# A minibinder against a DUF6292 family protein

An isoleucine marks this site, sitting where a loop of aspartates and glycines runs into a β-strand. It belongs to a DUF6292 family protein from Nonomuraea, and beside it lies a sheet bearing both aromatic and acidic side chains. The binder is a 73-residue helical protein that meets this surface mainly with its second and third helices.

Target sequence: MAELSFHRAHEPYLKAVADAFNAAGLTVGDWFADANDPRDGCITLAEREADGDQRHVAWHEEQGWFYGTSAEDDGGGIRSIWWICDDLLPSPAEVVAAVQLCIAGDHSQATLNHGYYRDAEDDDGFEERLLAYAGSSDE

Starting binder: MSEKLKKAYERMLEDIRESKPVFTEEEAVELARRFFRDFFSNEDEELYDEQAGAVYILARALFLKEYRRRRRQ

Predicted complex (target, then binder):
Amino acid sequence: MAELSFHRAHEPYLKAVADAFNAAGLTVGDWFADANDPRDGCITLAEREADGDQRHVAWHEEQGWFYGTSAEDDGGGIRSIWWICDDLLPSPAEVVAAVQLCIAGDHSQATLNHGYYRDAEDDDGFEERLLAYAGSSDE
Amino acid sequence: MSEKLKKAYERMLEDIRESKPVFTEEEAVELARRFFRDFFSNEDEELYDEQAGAVYILARALFLKEYRRRRRQ
């Protein structure tokens, strides 16, 4: 019971971020919040890179947000990965702003590897921050 | 291929195998190879090792997209 609630707890947060993309004019084509351990998710944007590559914005509860690209056709898969934001739970607006920089070709505030992260089982207030989005999703 | 990336690849392959009967064994191997194709080179093995977790998440996004496409047919 508690594990089922736990495994869905990140879904409202990812939805809030997906909604923020749509509100900013970056059309969300698909998204998911997966009940993995550790929990993760991905938002795929409908607009493409100039070369036709797909745009992904993904989250991992221990490692944070990243911007990624992938090839559309049979000849390839995952291409580029850039870690964004210095917080595991930045506001939806902060995620959108960081992705807009990446889309514009400005990776000056992104990194190729992740920085310091938390253990998913740490008692550090992370879960309370995450669950706050579940309370706001009714609006 | 780096050790963490090998583990990510094997994890992805196993995830696809668990979709049975949606994808056959041959299809699972082909999908996993496609998703990870650009990471088989030794061009920047150290960077790829650090990116293994992200590569897995993106591969999973690609897999779920293929899975949904197959289920709708």

Nothing here is measured in a lab: the structures are predicted, and each effect is called from a model's assessment of the interface. Every trial mutates the working design, meaning the best binder so far, and is compared with it.

## Trial 1: A54F

Per the model, A54F probably lowers affinity for the target. A54, on helix 3, nestles against the target's F66, I81 and W83. Phenylalanine reaches further, to target A58, W59, H60 and Q63, but gives up W83, and the binder's L47 and Q51 lose contacts nearby. The ring is probably too large to let the helix sit properly. Alanine stays.

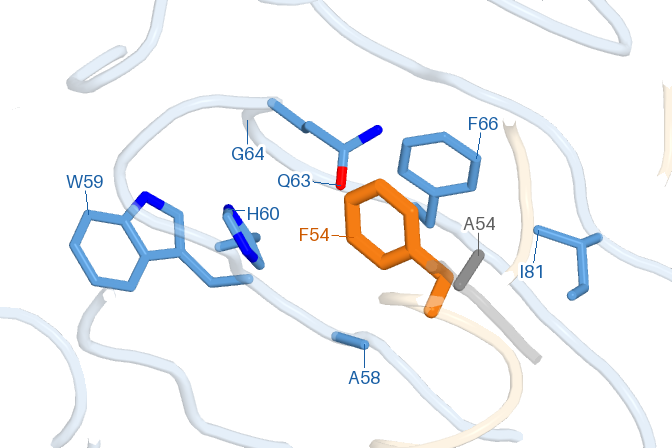
Close-up of A54F among target residues including H60, F66 and I81, with the old side chain gray, the new one orange and the target blue. Dashes in these pictures mark polar contacts in a single prediction; only those that persist from model to model count as bonds in the text.

## Trial 2: D38N

In silico, D38N should raise affinity for the target. On helix 2, D38 forms a salt bridge with the target's R79, which asparagine trades for a hydrogen bond to the backbone of target I78. An amide can donate to backbone carbonyls as a carboxylate cannot, and shedding a negative charge beside an acidic loop may also help. D38N enters the working design.

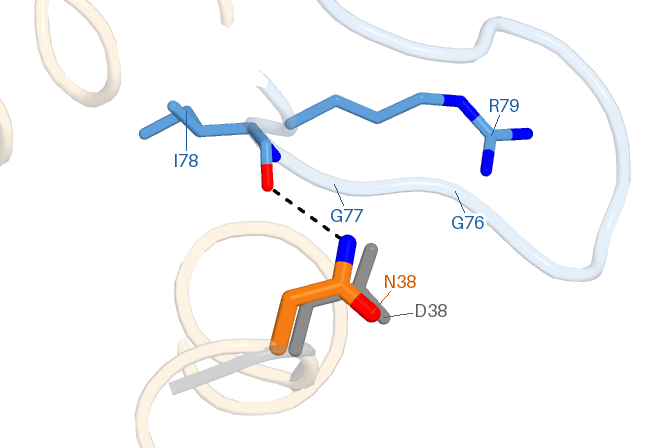
Close-up of D38N with target G76, G77, I78 and R79.

## Trial 3: F35L/L47R/V55A/R68K

For the F35L/L47R/V55A/R68K variant, the predicted affinity declines sharply. The mutated positions keep much the same partners on the target: 35 its backbone hydrogen bond with I78, 47 its packing on L112, 55 its glancing contact with I78 and I81, and 68 its salt bridge with D30. Elsewhere, the binder's L58 leaves target I81 and its K65 leaves target Q54. These shifts hardly explain so large a drop, and the set is discarded.

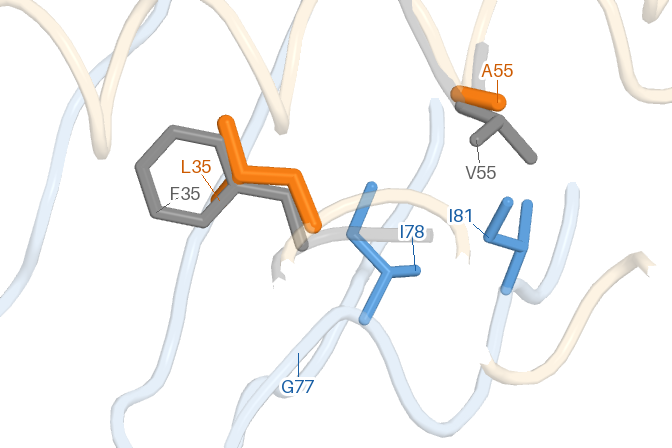
Close-up of F35L and V55A with target G77, I78 and I81.

## Trial 4: F35H/V55L/L58A/L62N

Per the model, F35H/V55L/L58A/L62N probably lowers affinity a great deal, and the binder can no longer be placed reliably. In the working design, L58 lies against the target's H56, F66, I78 and I81, and L62 against its S70. Trimming one leucine and making the other polar plausibly strips the hydrophobic face of helix 3, although the mutations at 35 and 55 may contribute. None is kept.

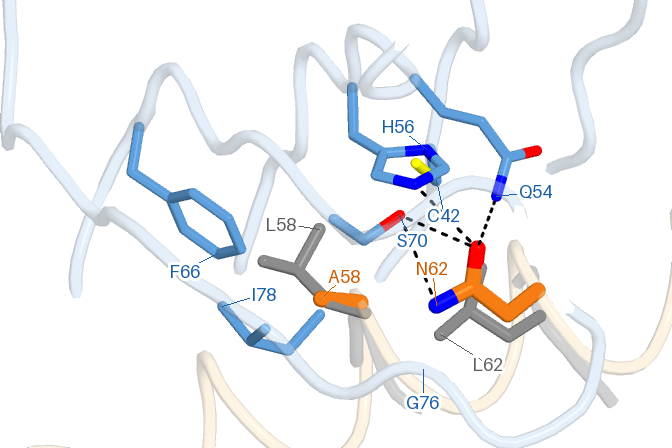
Close-up of L58A and L62N with target residues including H56, F66, S70 and I78.

## Trial 5: A61H

In silico, A61H should lower affinity for the target. A61 on helix 3 rests on the target's F32 and C42. Histidine keeps both and adds a hydrogen bond to target T44, but the binder's Q51 comes off target I81 and its R37 off target G75. The new bond apparently does not pay for fitting a polar ring where a methyl sufficed, so alanine remains.

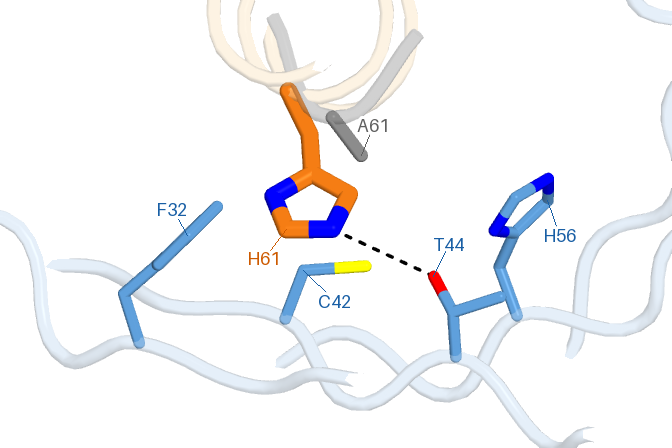
Close-up of A61H with target F32, C42, T44 and H56.

## Trial 6: D15E/F39V/G53D/R60K

For the D15E/F39V/G53D/R60K variant, the computed affinity improves. On helix 3, G53 only grazes the target's Q63, whereas aspartate hydrogen-bonds to it and packs on target H60. Lysine at 60 preserves arginine's salt bridge with target D34, and valine at 39 packs on target I78 as phenylalanine does. E15, on helix 1, brings a like charge near target D34, hardly an obvious benefit. The D53 contacts are a plausible source of the gain, but nothing isolates them. All four mutations are carried forward.

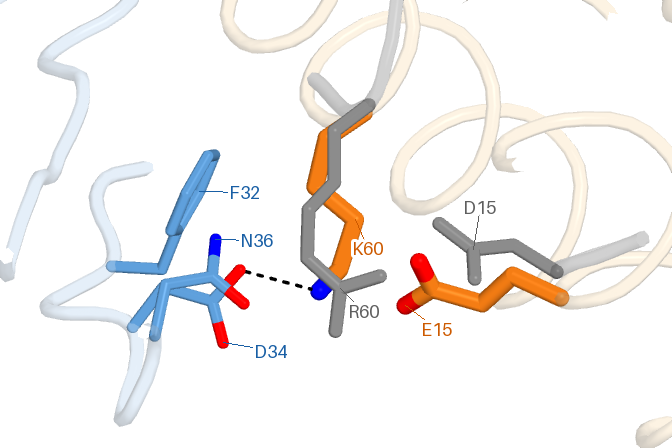
Close-up of R60K and D15E with target F32, D34 and N36.

## Trial 7: F40L

Per the model, F40L probably lowers affinity. Neither side chain at this helix 2 position makes steady contact with the target, yet the binder's R34 and R37 lose contacts with target D73, G76 and G77. Any effect is presumably indirect, through the binder's own packing. F40 stays.

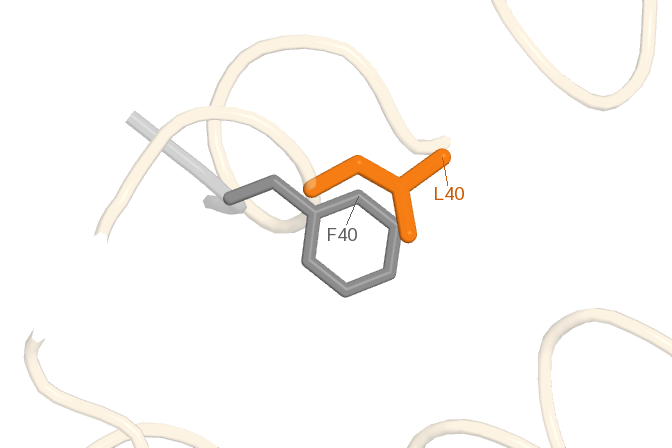
Close-up of F40L, with no target residue near enough to be drawn.

## Trial 8: S41E

In silico, S41E should not appreciably alter affinity. This helix 2 position has no steady target contact as serine or as glutamate. The binder's L47 gains packing on target L112 while its D53 loses target H60 and Q63, with no evident net effect. The working design is unchanged.

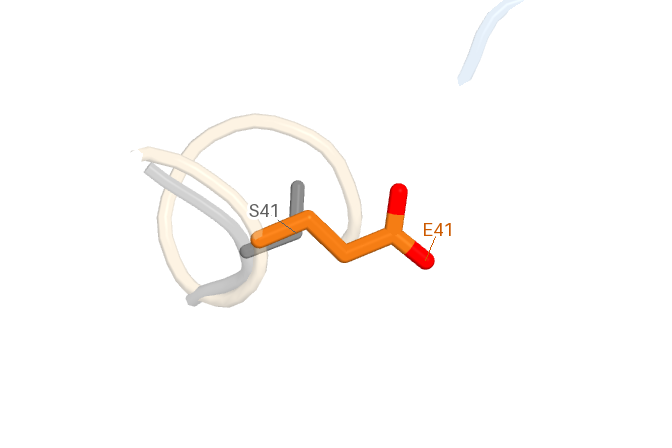
Close-up of S41E, which has no target residue close enough to show.

## Trial 9: V39Q

For the V39Q variant, the predicted affinity falls steeply. V39 packs on the target's I78; glutamine hydrogen-bonds to that residue's backbone instead, and the binder's R37 loses contacts with target D74 and G76. Since phenylalanine and valine both pack on the isoleucine, nonpolar cover seems to be what this position supplies. Valine is retained.

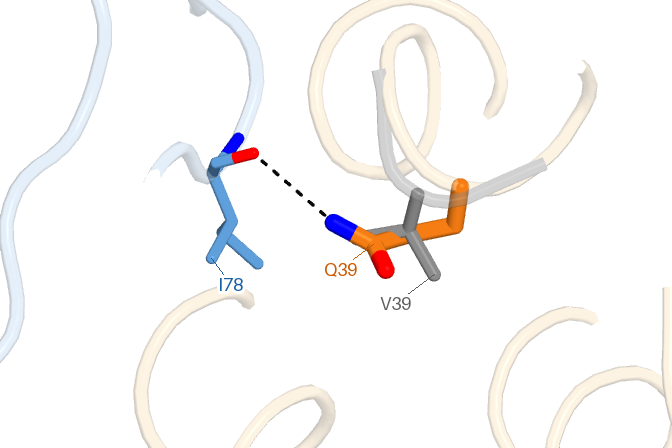
Close-up of V39Q with target I78.

## Trial 10: R37L

Per the model, R37L probably lowers affinity substantially. R37 on helix 2 hydrogen-bonds to the backbone of target D74, and both packs on target G76 and pairs with it backbone to backbone. Leucine merely touches target G75, and the binder's neighboring N38 loses bonds to the same loop. A long, positively charged donor likely suits this acidic stretch far better than a hydrocarbon. R37 stays.

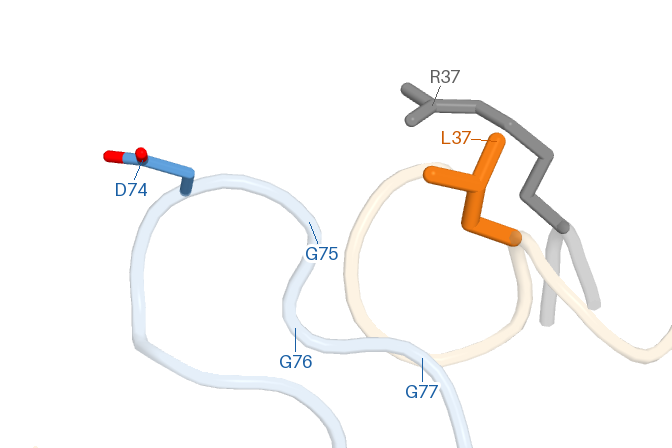
Close-up of R37L with target D74, G75, G76 and G77.

## Trial 11: F35L

In silico, F35L should lower affinity greatly. F35 on helix 2 makes a backbone-to-backbone hydrogen bond with the target's I78, while leucine here only brushes G77 and I78, and the binder's R34 and R37 lose loop contacts. That bond survives with leucine in trial 3, which also fares badly, so it cannot be the whole explanation. The ring may instead brace helix 2 in a position that fits the loop. Phenylalanine is kept.

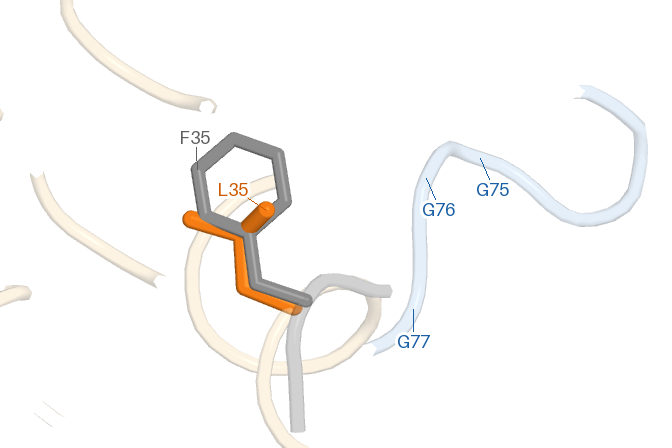
Close-up of F35L with target G75, G76 and G77.

## Trial 12: A32V/F40L/Q51N

For the A32V/F40L/Q51N variant, the modelled affinity holds roughly steady. Positions 32 and 40 make no steady target contact. On helix 3, the shorter N51 preserves glutamine's packing on target I81 and its hydrogen bonds to target W83 and the L112 backbone, and adds packing on W83. Because F40L alone is unfavorable, one or both companions may be compensating. The set is not adopted.

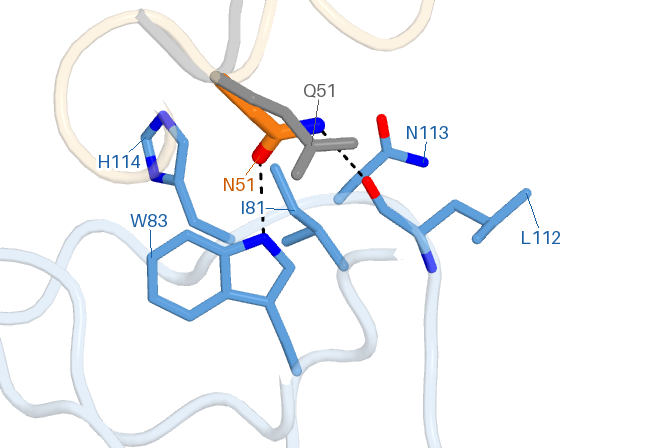
Close-up of Q51N with target I81, W83, L112, N113 and H114.

## Trial 13: F35L/R37E/I57L/A61Q

Per the model, F35L/R37E/I57L/A61Q probably lowers affinity severely, and the binder shifts on the target. L35 keeps its backbone bond with target I78, but E37 loses arginine's hold on the loop, as might be expected of an acid facing aspartates. L57 retains target H60 and F66 but loses D40, while Q61 adds target F32 to alanine's contact with C42. F35L is costly by itself, so the others' shares are unknown. All are dropped.

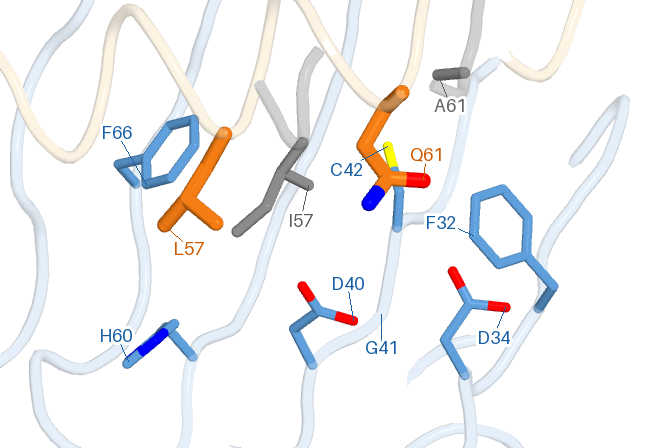
Close-up of I57L and A61Q with target residues including F32, D40, C42, H60 and F66.

## Trial 14: N38T

In silico, N38T should lower affinity. In the working design, N38 hydrogen-bonds along the target's backbone from G75 through I78. Threonine bonds to and packs on I78 but lets go of the glycines. A short, branched side chain with a hydroxyl probably cannot span the loop as the amide does, and asparagine stays.

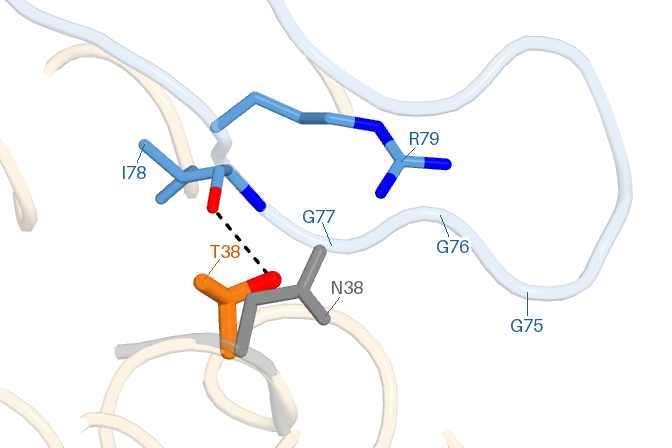
Close-up of N38T with target G75, G76, G77, I78 and R79.

## Trial 15: R37N/Q51L/Y56K

For the R37N/Q51L/Y56K variant, the predicted affinity drops heavily, and no trustworthy binding pose emerges. Asparagine lacks R37's reach and charge at the loop, and leucine cannot make Q51's side-chain hydrogen bonds to target W83 and L112. Y56 on helix 3 only skims target N36. Weakening separate anchors together is a reasonable but untested explanation, and the variant is set aside.

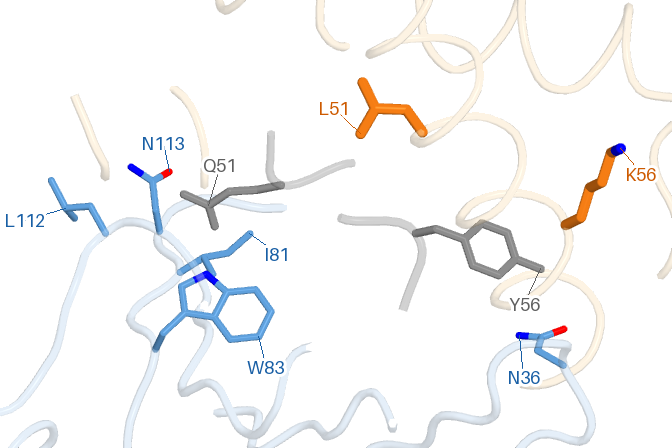
Close-up of Q51L and Y56K, laid onto the working design's pose, with target N36, I81, W83, L112 and N113.

## Trial 16: M12A/N42S/Q51N

Per the model, M12A/N42S/Q51N probably boosts affinity. Position 12 on helix 1 and position 42 in a loop have no steady target contact before or after. N51 keeps glutamine's partners, target I81, W83 and L112. Elsewhere, the binder's L47 gains packing on target L112, its D53 packing on target Q63, and its K60 a salt bridge with target D40. A shorter amide may let helix 3 settle closer, but Q51N is also part of trial 12, which shows no gain, so the credit stays with the set. All three join the working design.

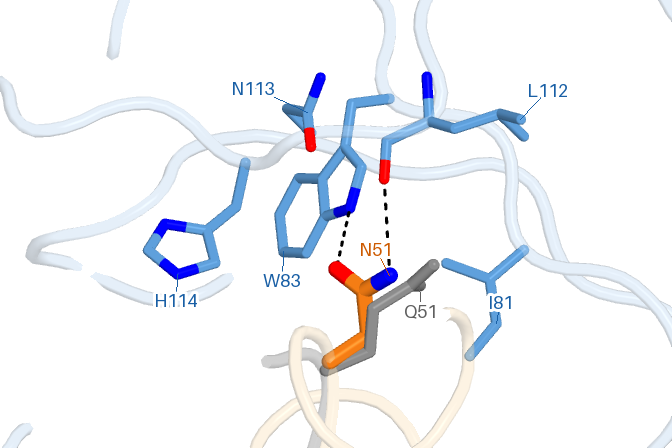
Close-up of Q51N with the target's I81, W83, L112, N113 and H114.

## Trial 17: F36L/N38G/L58F

In silico, F36L/N38G/L58F should lower affinity drastically, and the model finds no dependable placement for the binder. F36 on helix 2 has only a fleeting contact with target G76. Glycine at 38 removes the amide that grips the loop, and phenylalanine may crowd the space L58 fills among target H56, F66, G68, I78 and I81. These effects cannot be separated, and none of the mutations is kept.

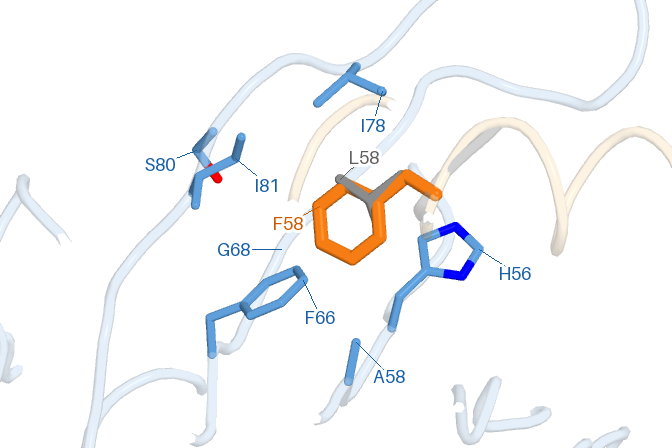
Close-up of L58F with target residues including H56, F66, G68, I78 and I81.

## Trial 18: F35I

For the F35I variant, the computed affinity declines markedly. Isoleucine loses the backbone bond to target I78 and makes no steady contact in its place. The binder's R34 and R37 lose loop contacts, while its Y48 picks up target I78. As with leucine, hydrophobicity alone seems unable to replace the ring's shape, so F35 remains.

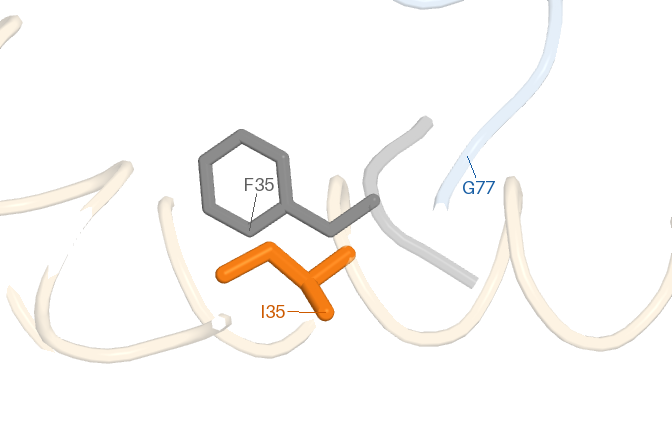
Close-up of F35I with target G77.

## Trial 19: N38T/N51W/A54V

Per the model, N38T/N51W/A54V probably lowers affinity by a wide margin, leaving no credible pose. N38T is already unfavorable alone. Tryptophan replaces the small amide bonded to target W83 and L112, and valine adds bulk where A54 meets target F66, I81 and W83. Crowding on this patch may compound a weaker hold on the loop. The variant is not taken forward.

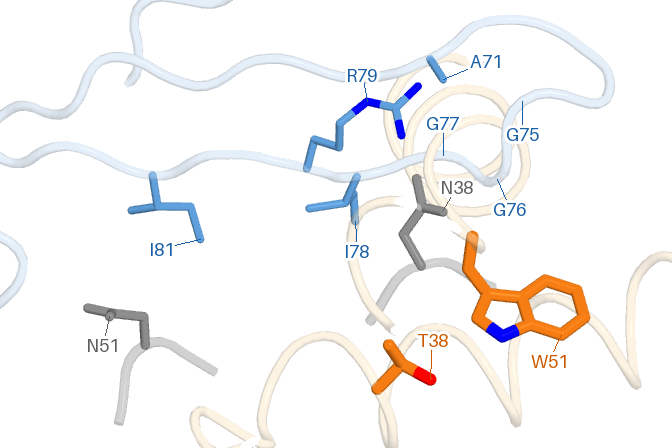
Close-up of N38T and N51W, laid onto the working design's pose, with target residues including G76, I78, R79 and I81.

## The resulting design

The best design comes from trial 16 and carries M12A/D15E/D38N/F39V/N42S/Q51N/G53D/R60K. It is predicted to bind far better than the starting design, with a confidently modelled interface.

Final binder: MSEKLKKAYERALEEIRESKPVFTEEEAVELARRFFRNVFSSEDEELYDENADAVYILAKALFLKEYRRRRRQ

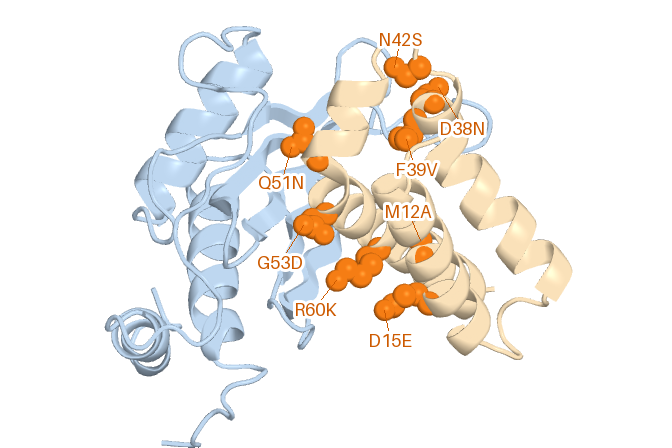
The whole final complex, with the target pale blue, the binder pale orange and the side chains that differ from the start as orange spheres.

## What this target wants from a binder

At the target's loop from D73 to I78, the predictions favor a helix that bonds to the exposed backbone. On the binder, that means arginine at 37 and asparagine at 38, with phenylalanine at 35 and a nonpolar side chain at 39 to cover the target's isoleucine. Each of these preferences is supported by a single mutation.

Across the sheet, they favor a close-fitting helix 3, with small alanines at 54 and 61. The binder's I57 and L58 supply hydrophobic packing around target F66, and an amide at 51 bonds to target W83 and the L112 backbone, though these three positions are only tested in combinations. Around the edge, the binder's D53 meets target Q63, and its K60, K65, R68 and R69 pair with target acids D34, D40, E72, D30 and D73.

The predictions argue against rings at 54 or 61, leucine or isoleucine at 35, leucine at 37, aspartate or threonine at 38, and glutamine at 39. An added hydrogen bond is not enough by itself: in these models it can accompany a weaker complex when the fit to the loop or sheet suffers.